User: The target is a phage tail assembly protein from Sphingomonas.

Target sequence: MSSNPDPNATLTIAVGLLTPELLAQLGALGATVTPDLDDPLVIDLPKPIEGPAGPVTQIVISEPTAAQIVQWDKLSGTEADIVAISVCAGIPRAVVEKLPARPLYKAARRIGAFLD

Starting nanobody: QVQLQESGGGLVQAGGSLRLSCAAAGRSSSKLNMGWFRQAPGKEREFVGTMDKTGDITYYADSVKGRFIISRDNAKNTVYLQMNSLKPEDTAVYYCAAVHFWLLGGVEYDYWGQGTQVTVSS

Folding the sequences together gives this model.
């Protein structure tokens, strides 16, 4: 079982390939078009988290560079995950460690998509 | 995408040993967190064990702890499941699975193999 397709899956297409005709066809099929350039992801937090520059009310997940990936590539388990989120969101590890489960998992899924 | 392929399944007598391999291929296939699962006929898929991307951290289901050992060779993008002291109850299709983030491995794996049959005769 290599994958489990979602019948409501979002179709992602690079912005330069979107013609008016393709958009009309995708709309007629009920498809959702997600531009490949939709970077970064903004995740609103349910409560502010205190950070060194004041309260953090949202985190913004950006695609990592190779130099950034190296910062967590050799770390293990949860530590690797925390560092990856810290690096991709540009926030201290202490703030990442205070994230509630839903923002935490959403950040992890977005970063995983960039690493795909 | 990542593709996972299990191999090494087969027929073995109770008390015997078998080693499964899970080879990962694809553009972003290196150093994934890996899990092993199995499914016997008519039963739900059950967790067997997991290993983080570096090989430093492992967890095993109670039913296999002490008998099964996960190892990995990251140069070959391959994870192994050494199965010792096999019992007829270990008969199942064994699947490997992979995920980029360790914390997601408790919830959902991103990639799955096709499975390999292990049959343990009494």
């Amino acid at each position: 079982m290599s994958s489990n397709p979602d019948p409501n899956a979002t179709l992602t297409i690079a912005v330069g390939l979107l013609t008016p005709e393709l958009l009309a066809q995708l709309g007629a099929l009920g498809a959702t078009v997600t531009p490949d350039l939709d970077d970064p992801l903004v995740i609103d937090l349910p409560k502010p988290i205190e950070g060194p520059a004041g309260p953090v009310t949202q985190i913004v997940i950006s695609e990592p560079t190779a130099a950034q990936i190296v910062q967590w590539d050799k770390l293990s388990g949860t530590e690797a995950d925390i560092v990856a989120i810290s690096v991709c969101a540009g926030i201290p590890r202490a703030v990442v460690e205070k994230l509630p489960a839903r923002p935490l998992y959403k950040a992890a899924r977005r970063i995983g998509a960039f690493l795909d | 995408q990542v593709q996972l392929q299990e191999s090494g399944g087969g027929l073995v007598q109770a008390g015997g040993s078998l080693r499964l391999s899970c080879a990962a291929a694809g553009r972003s296939s290196s150093k994934l967190n890996m899990g092993w699962f199995r499914q016997a006929p008519g039963k739900e898929r059950e967790f067997v064990g997991t290993m983080d991307k570096t090989g430093d951290i492992t967890y095993y289901a109670d039913s296999v702890k002490g008998r099964f050992i996960i190892s990995r060779d990251n140069a070959k993008n391959t994870v192994y499941l050494q199965m010792n002291s096999l019992k007829p109850e270990d008969t199942a299709v064994y699947y490997c699975a992979a995920v980029h983030f360790w914390l997601l491995g408790g919830v959902e794996y991103d990639y799955w193999g096709q499975g390999t049959q292990v049959t343990v005769s009494s």

Reply: All structures and binding outcomes here are computed predictions, not measurements.

User: The first trial is T54P + I57L + F101L. Binder Thr54 and Ile57 touch target Ser76, while Phe101 rests against target Asp81, Ala84, Ala108, Ile111 and Gly112. True or false: binding stays about the same?

Reply: False; predicted binding is far worse. The variant has no reliable placement on the target, and no single edit can be blamed.

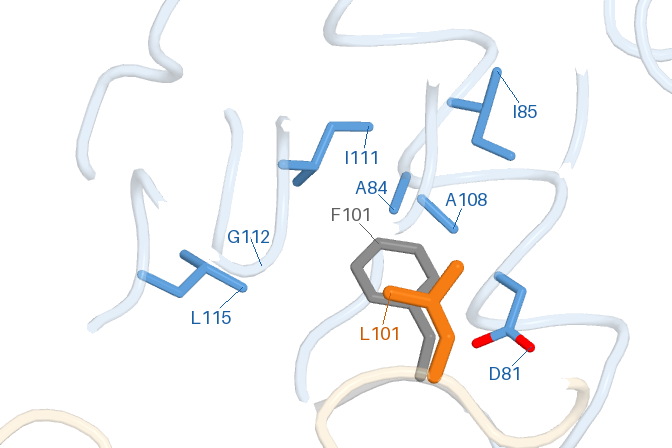
F101L overlaid on the earlier complex, old side chain gray and new orange, with target residues including Asp81, Ala84 and Ile111 in blue. These views use one predicted model apiece and draw its polar contacts as dashes; the text follows the consensus of the predictions, so the two can differ.

User: Binder Asp56 and Tyr111 hydrogen-bond to target Ser76 and Asp116 respectively, and binder Leu104 touches target Tyr105, Ala108 and Arg109. Does D56E + L104Y + Y111V help or hurt?

Reply: It hurts badly in the prediction. No dependable complex emerges, so the cause stays unclear.

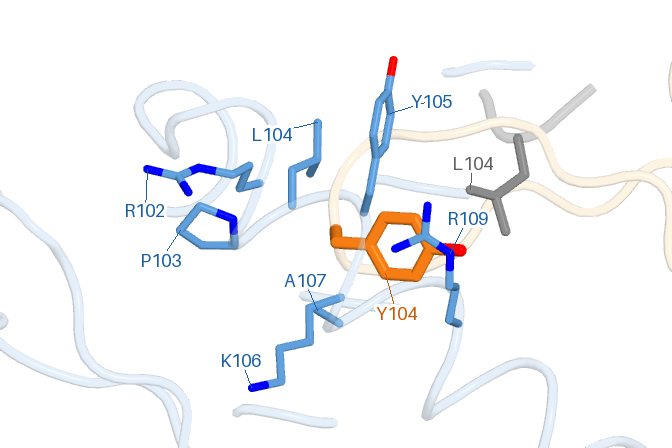
L104Y overlaid on the earlier complex, near target Tyr105 and Arg109.

User: Binder Trp102 lies against target Gly77, its backbone hydrogen-bonded to target Asp81. How would W102K change engagement?

Reply: It greatly weakens predicted engagement, leaving no trustworthy placement. A flexible, charged lysine probably cannot replace a broad ring lying over glycine.

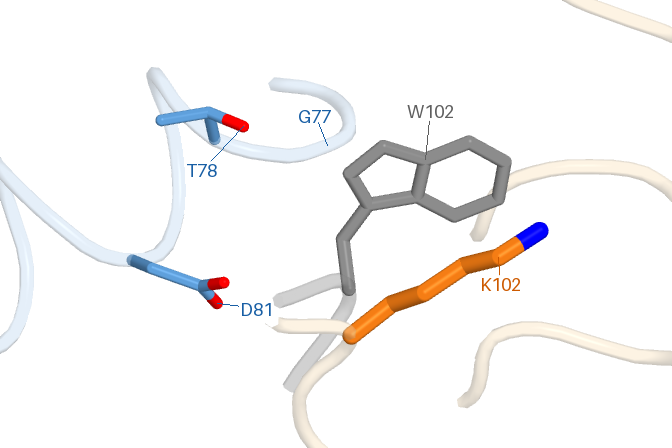
W102K with target Gly77, Thr78 and Asp81.

User: Binder Leu103 touches target Asp81, Leu104 and Tyr105, with a backbone hydrogen bond to that aspartate. Your verdict on L103I: help, hindrance or neither?

Reply: Neither, as modelled, so leucine stays. Isoleucine keeps the same contacts, suggesting that either branched hydrophobic shape fits.

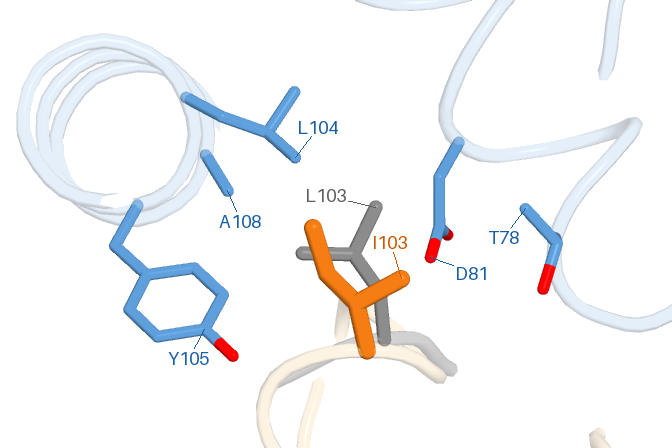
L103I overlaid near target Asp81, Leu104 and Tyr105.

User: Binder His100 touches target Gly112 and Leu115. True or false: the H100Y variant and the working design bind about equally?

Reply: False; the variant is predicted to bind better and becomes the working design. Tyrosine keeps both contacts and reaches target Asp116, although binder Phe101 leaves target Gly112. The larger ring may cover this helix end more fully.

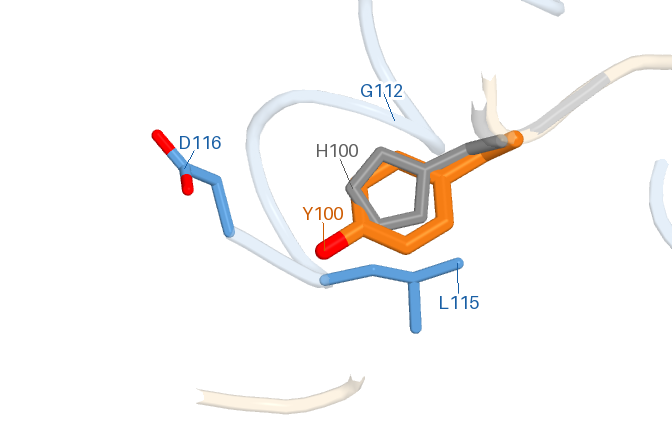
H100Y with target Gly112, Leu115 and Asp116.

User: Binder Lys31 forms a salt bridge with target Asp73, Tyr100 touches target Gly112, Leu115 and Asp116, and Trp102 meets target Gly77 and Asp81. Does K31R + Y100H + W102F help or hurt?

Reply: It hurts predicted binding. Arginine and phenylalanine preserve their predecessors' contacts, while histidine loses target Asp116. Undoing the tyrosine gain probably contributes, but this trial cannot separate the edits.

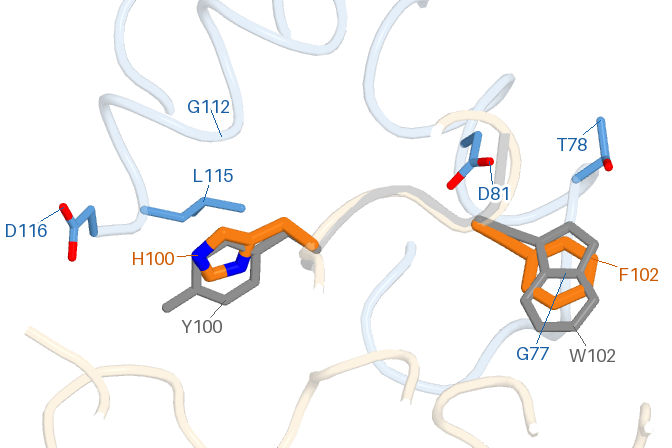
Y100H + W102F overlaid near target Gly77, Asp81, Leu115 and Asp116.

User: Binder Asp110 has no lasting contact with the target. How would D110E change engagement?

Reply: It weakens modelled engagement. Glutamate only grazes target Arg109, which does not explain the loss.

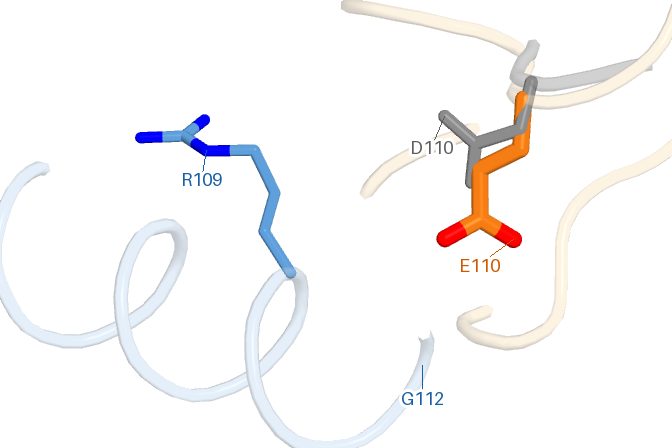
D110E with target Arg109 and Gly112.

User: Binder Leu104 now rests on target Tyr105 and Ala108. What is your verdict on L104F?

Reply: A help, by prediction, and it joins the working design. Phenylalanine keeps those contacts and adds target Arg109, so its broad nonpolar ring plausibly spans more of the helix face.

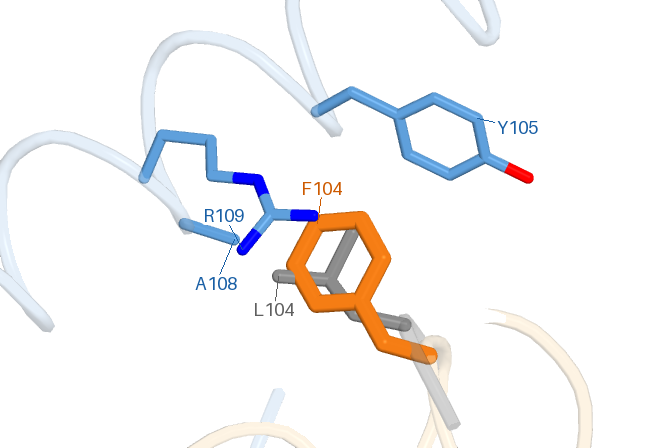
L104F with target Tyr105, Ala108 and Arg109.

User: In this working design, binder Asp110 forms a salt bridge with target Arg109. True or false: D110E leaves binding about equal?

Reply: False; computed binding is far worse. The bridge disappears, and binder Ser28, Lys31 and Tyr111 lose packing against target Leu115, Ile69 and Asp116 respectively. Since the charge is unchanged, the extra length may disturb the loop.

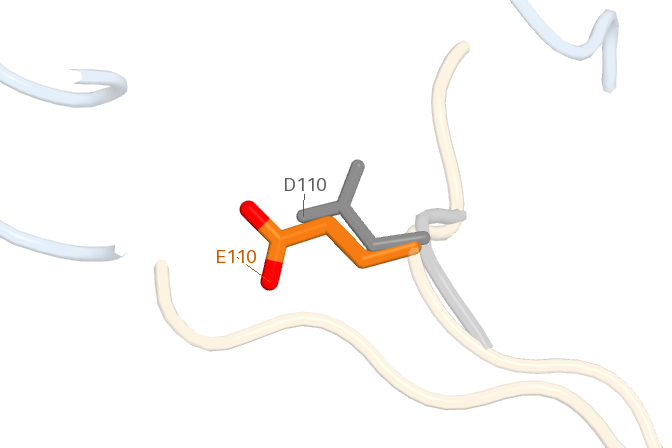
D110E overlaid, with no target residue near enough to draw.

User: Binder Ile57 touches target Ser76, binder Val107 has no persistent contact, and binder Tyr111 packs against and hydrogen-bonds to target Asp116. Does I57K + V107E + Y111K help or hurt?

Reply: It helps in the prediction, and all three edits carry forward. Binder Lys57 touches target Ser76 and Gly77, Lys111 forms a salt bridge with target Asp116, and Glu107 finds no stable partner. Binder Arg27 gains hydrogen bonds to the backbone of target Phe114 and Asp116, while hydrogen bonds to target Asp73, Ser76 and Gly77 are lost. The new charge pair is a plausible contributor, but no edit is isolated.

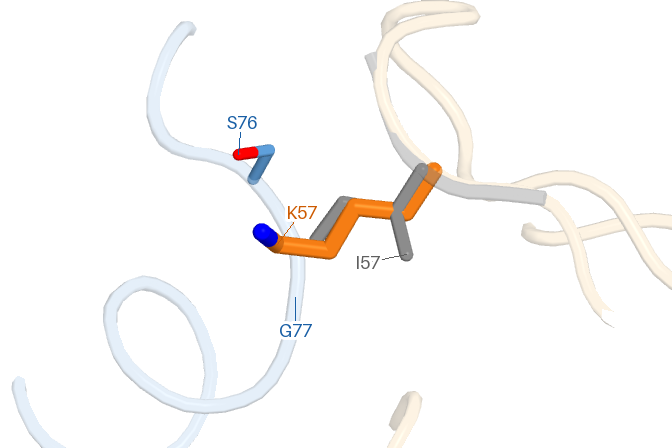
I57K with target Ser76 and Gly77.

User: Binder Asp110 again lacks a regular target partner. How would D110E change engagement now?

Reply: It weakens predicted engagement. Glutamate brushes target Arg109, binder Arg27 loses its bond to target Phe114, and binder Lys53 gains one to the backbone of target Asp73. With no bridge to break, an indirect effect on loop shape seems possible.

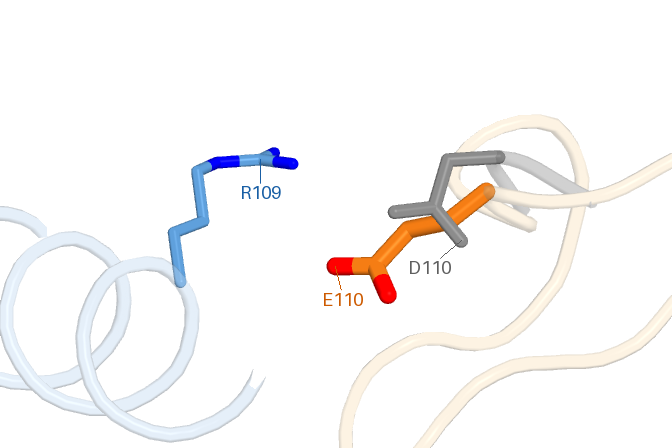
D110E beside target Arg109.

User: Binder Ser30 makes no sustained target contact. Is S30G a help, a hindrance or neither?

Reply: Neither, as computed, so serine stays. Glycine also has no partner, which may explain the tolerance. Binder Arg27 loses its bond to target Phe114 here too, suggesting that bond is dispensable.

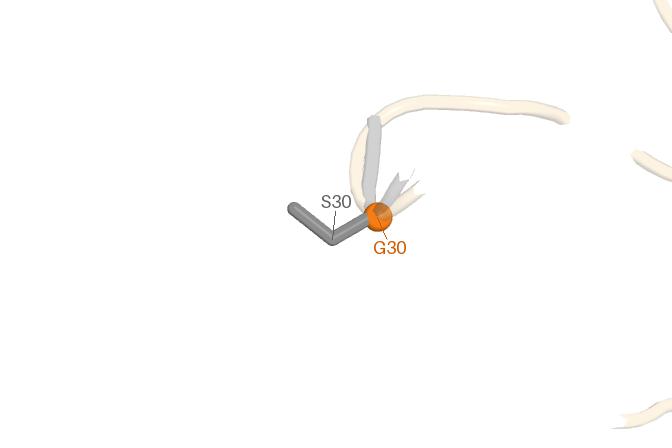
S30G, with no target residue close enough to show.

User: Binder Trp102 still covers target Gly77 and bonds through its backbone to target Asp81. True or false: the W102R variant binds about as well as the working design?

Reply: False; it is expected to bind far worse and has no credible bound arrangement. As with lysine, a long, positively charged chain seems a poor substitute for an aromatic face.

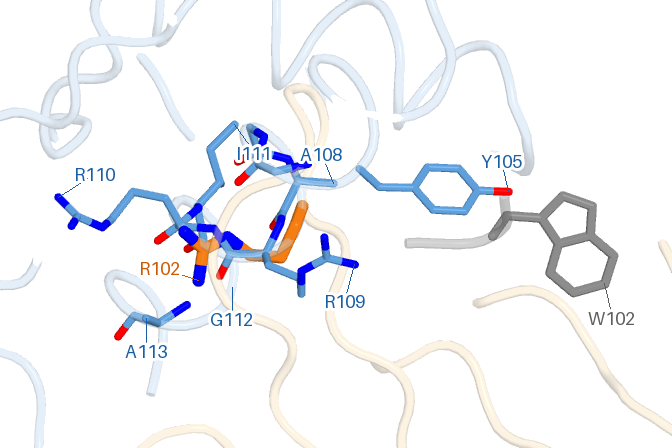
W102R overlaid on the earlier complex, with target Tyr105 through Ala113.

User: Starting from those same tryptophan contacts, does W102F help or hurt?

Reply: It hurts predicted binding, though less than the charged replacements. Phenylalanine keeps both contacts, while binder Lys57 leaves target Gly77 and some contacts form elsewhere. The smaller ring probably covers this loop less completely.

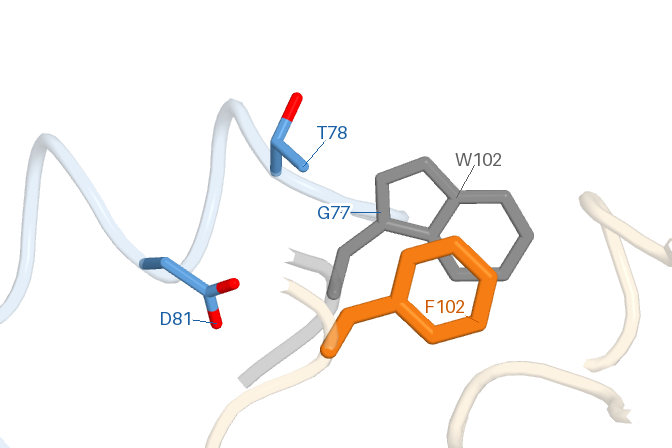
W102F with target Gly77, Thr78 and Asp81.

User: Binder Tyr100 lies against target Gly112 and Leu115 and now hydrogen-bonds to target Asp116. How would Y100H change engagement?

Reply: It sharply weakens modelled engagement. Histidine keeps those contacts and even adds a bond to the backbone of target Gly112, so its own contacts do not explain the drop. Nearby, binder Arg27 and Ser28 lose contacts along target Phe114 to Asp116, while binder Ser29 gains bonds to target Leu115. Tyrosine's bulk may support a better fit across this region.

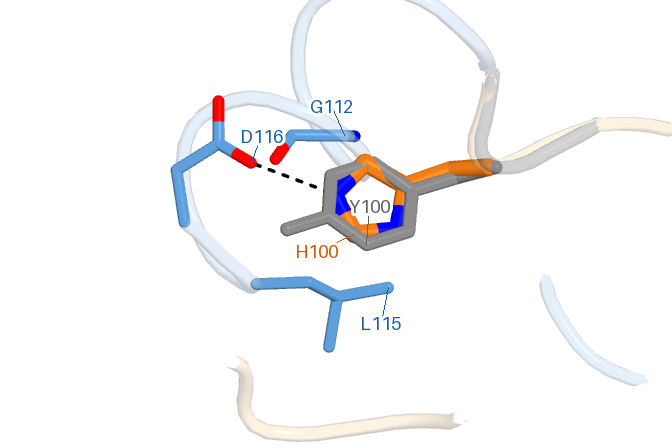
Y100H with target Gly112, Leu115 and Asp116.

User: Binder Asp56 now only skims target Ser76. Your verdict on D56E?

Reply: Neither help nor hindrance is predicted, so aspartate stays. Glutamate packs against and hydrogen-bonds to that serine, and binder Asp52 bonds to the backbone of target Gly77. These bonds may merely replace ones made with water.

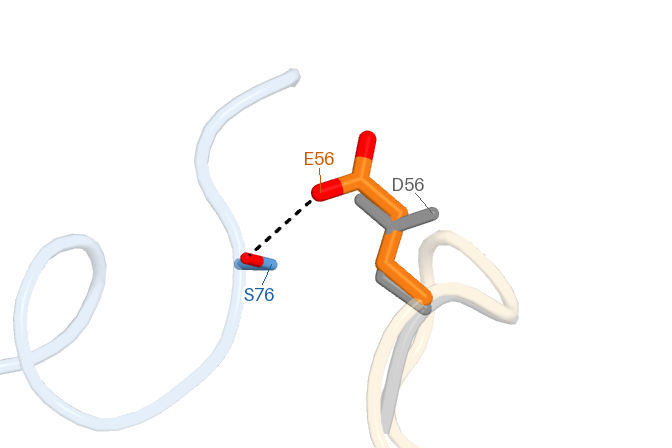
D56E beside target Ser76.

User: Binder Phe101 sits among target Asp81, Ala84, Ile85, Ala108 and Ile111. True or false: F101L leaves binding about equal?

Reply: False; predicted binding is far worse. Leucine loses target Ala84 and Ile85, and binder Arg27 and Ser28 shed contacts at the target's C-terminus. It probably underfills the pocket between the helices.

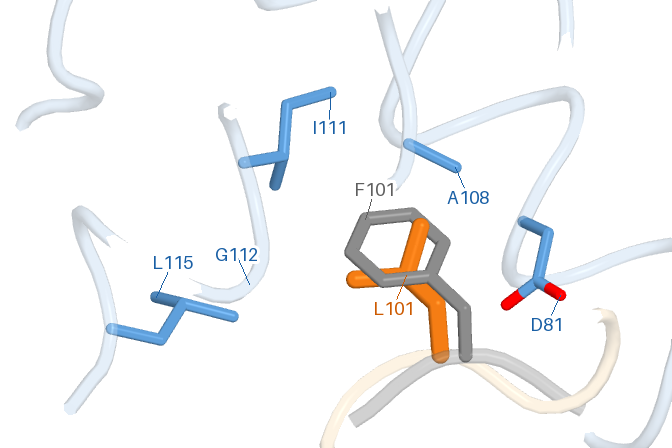
F101L overlaid near target Asp81, Ala108 and Ile111.

User: Which design is best overall?

Reply: The working design, carrying I57K + H100Y + L104F + V107E + Y111K. It is predicted to bind far better than the start, with a confidently modelled interface.

Its sequence: QVQLQESGGGLVQAGGSLRLSCAAAGRSSSKLNMGWFRQAPGKEREFVGTMDKTGDKTYYADSVKGRFIISRDNAKNTVYLQMNSLKPEDTAVYYCAAVYFWLFGGEEYDKWGQGTQVTVSS

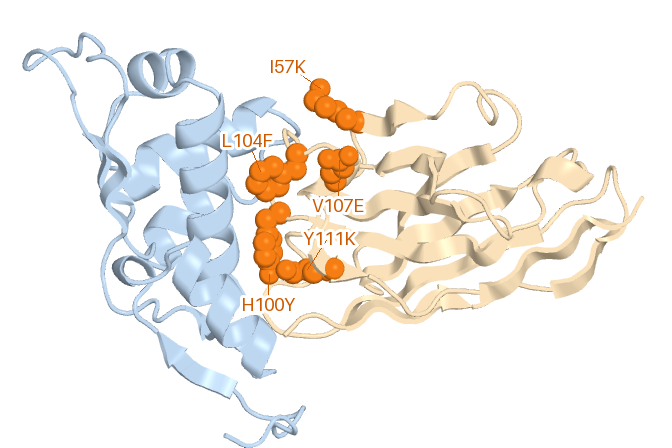
The final complex, target pale blue and binder pale orange, with side chains changed from the start as orange spheres.

User: What does this target want from a binder?

Reply: The predictions favor a bulky, largely aromatic stretch in the binder's CDR3 loop. It places tyrosine at 100 against target Gly112, Leu115 and Asp116, phenylalanine at 101 between the helices, and tryptophan at 102 over target Gly77. Binder position 103 accepts leucine or isoleucine, its backbone bonded to target Asp81, and 104 prefers phenylalanine to leucine along target Tyr105, Ala108 and Arg109.

Around that core, the favored design pairs binder Lys31 and Lys111 with target Asp73 and Asp116 and rests binder Lys57 on target Ser76 and Gly77, though their individual contributions are untested. The predictions argue against a positive charge at binder position 102, smaller side chains at 100 to 102, and lengthening binder Asp110 to glutamate.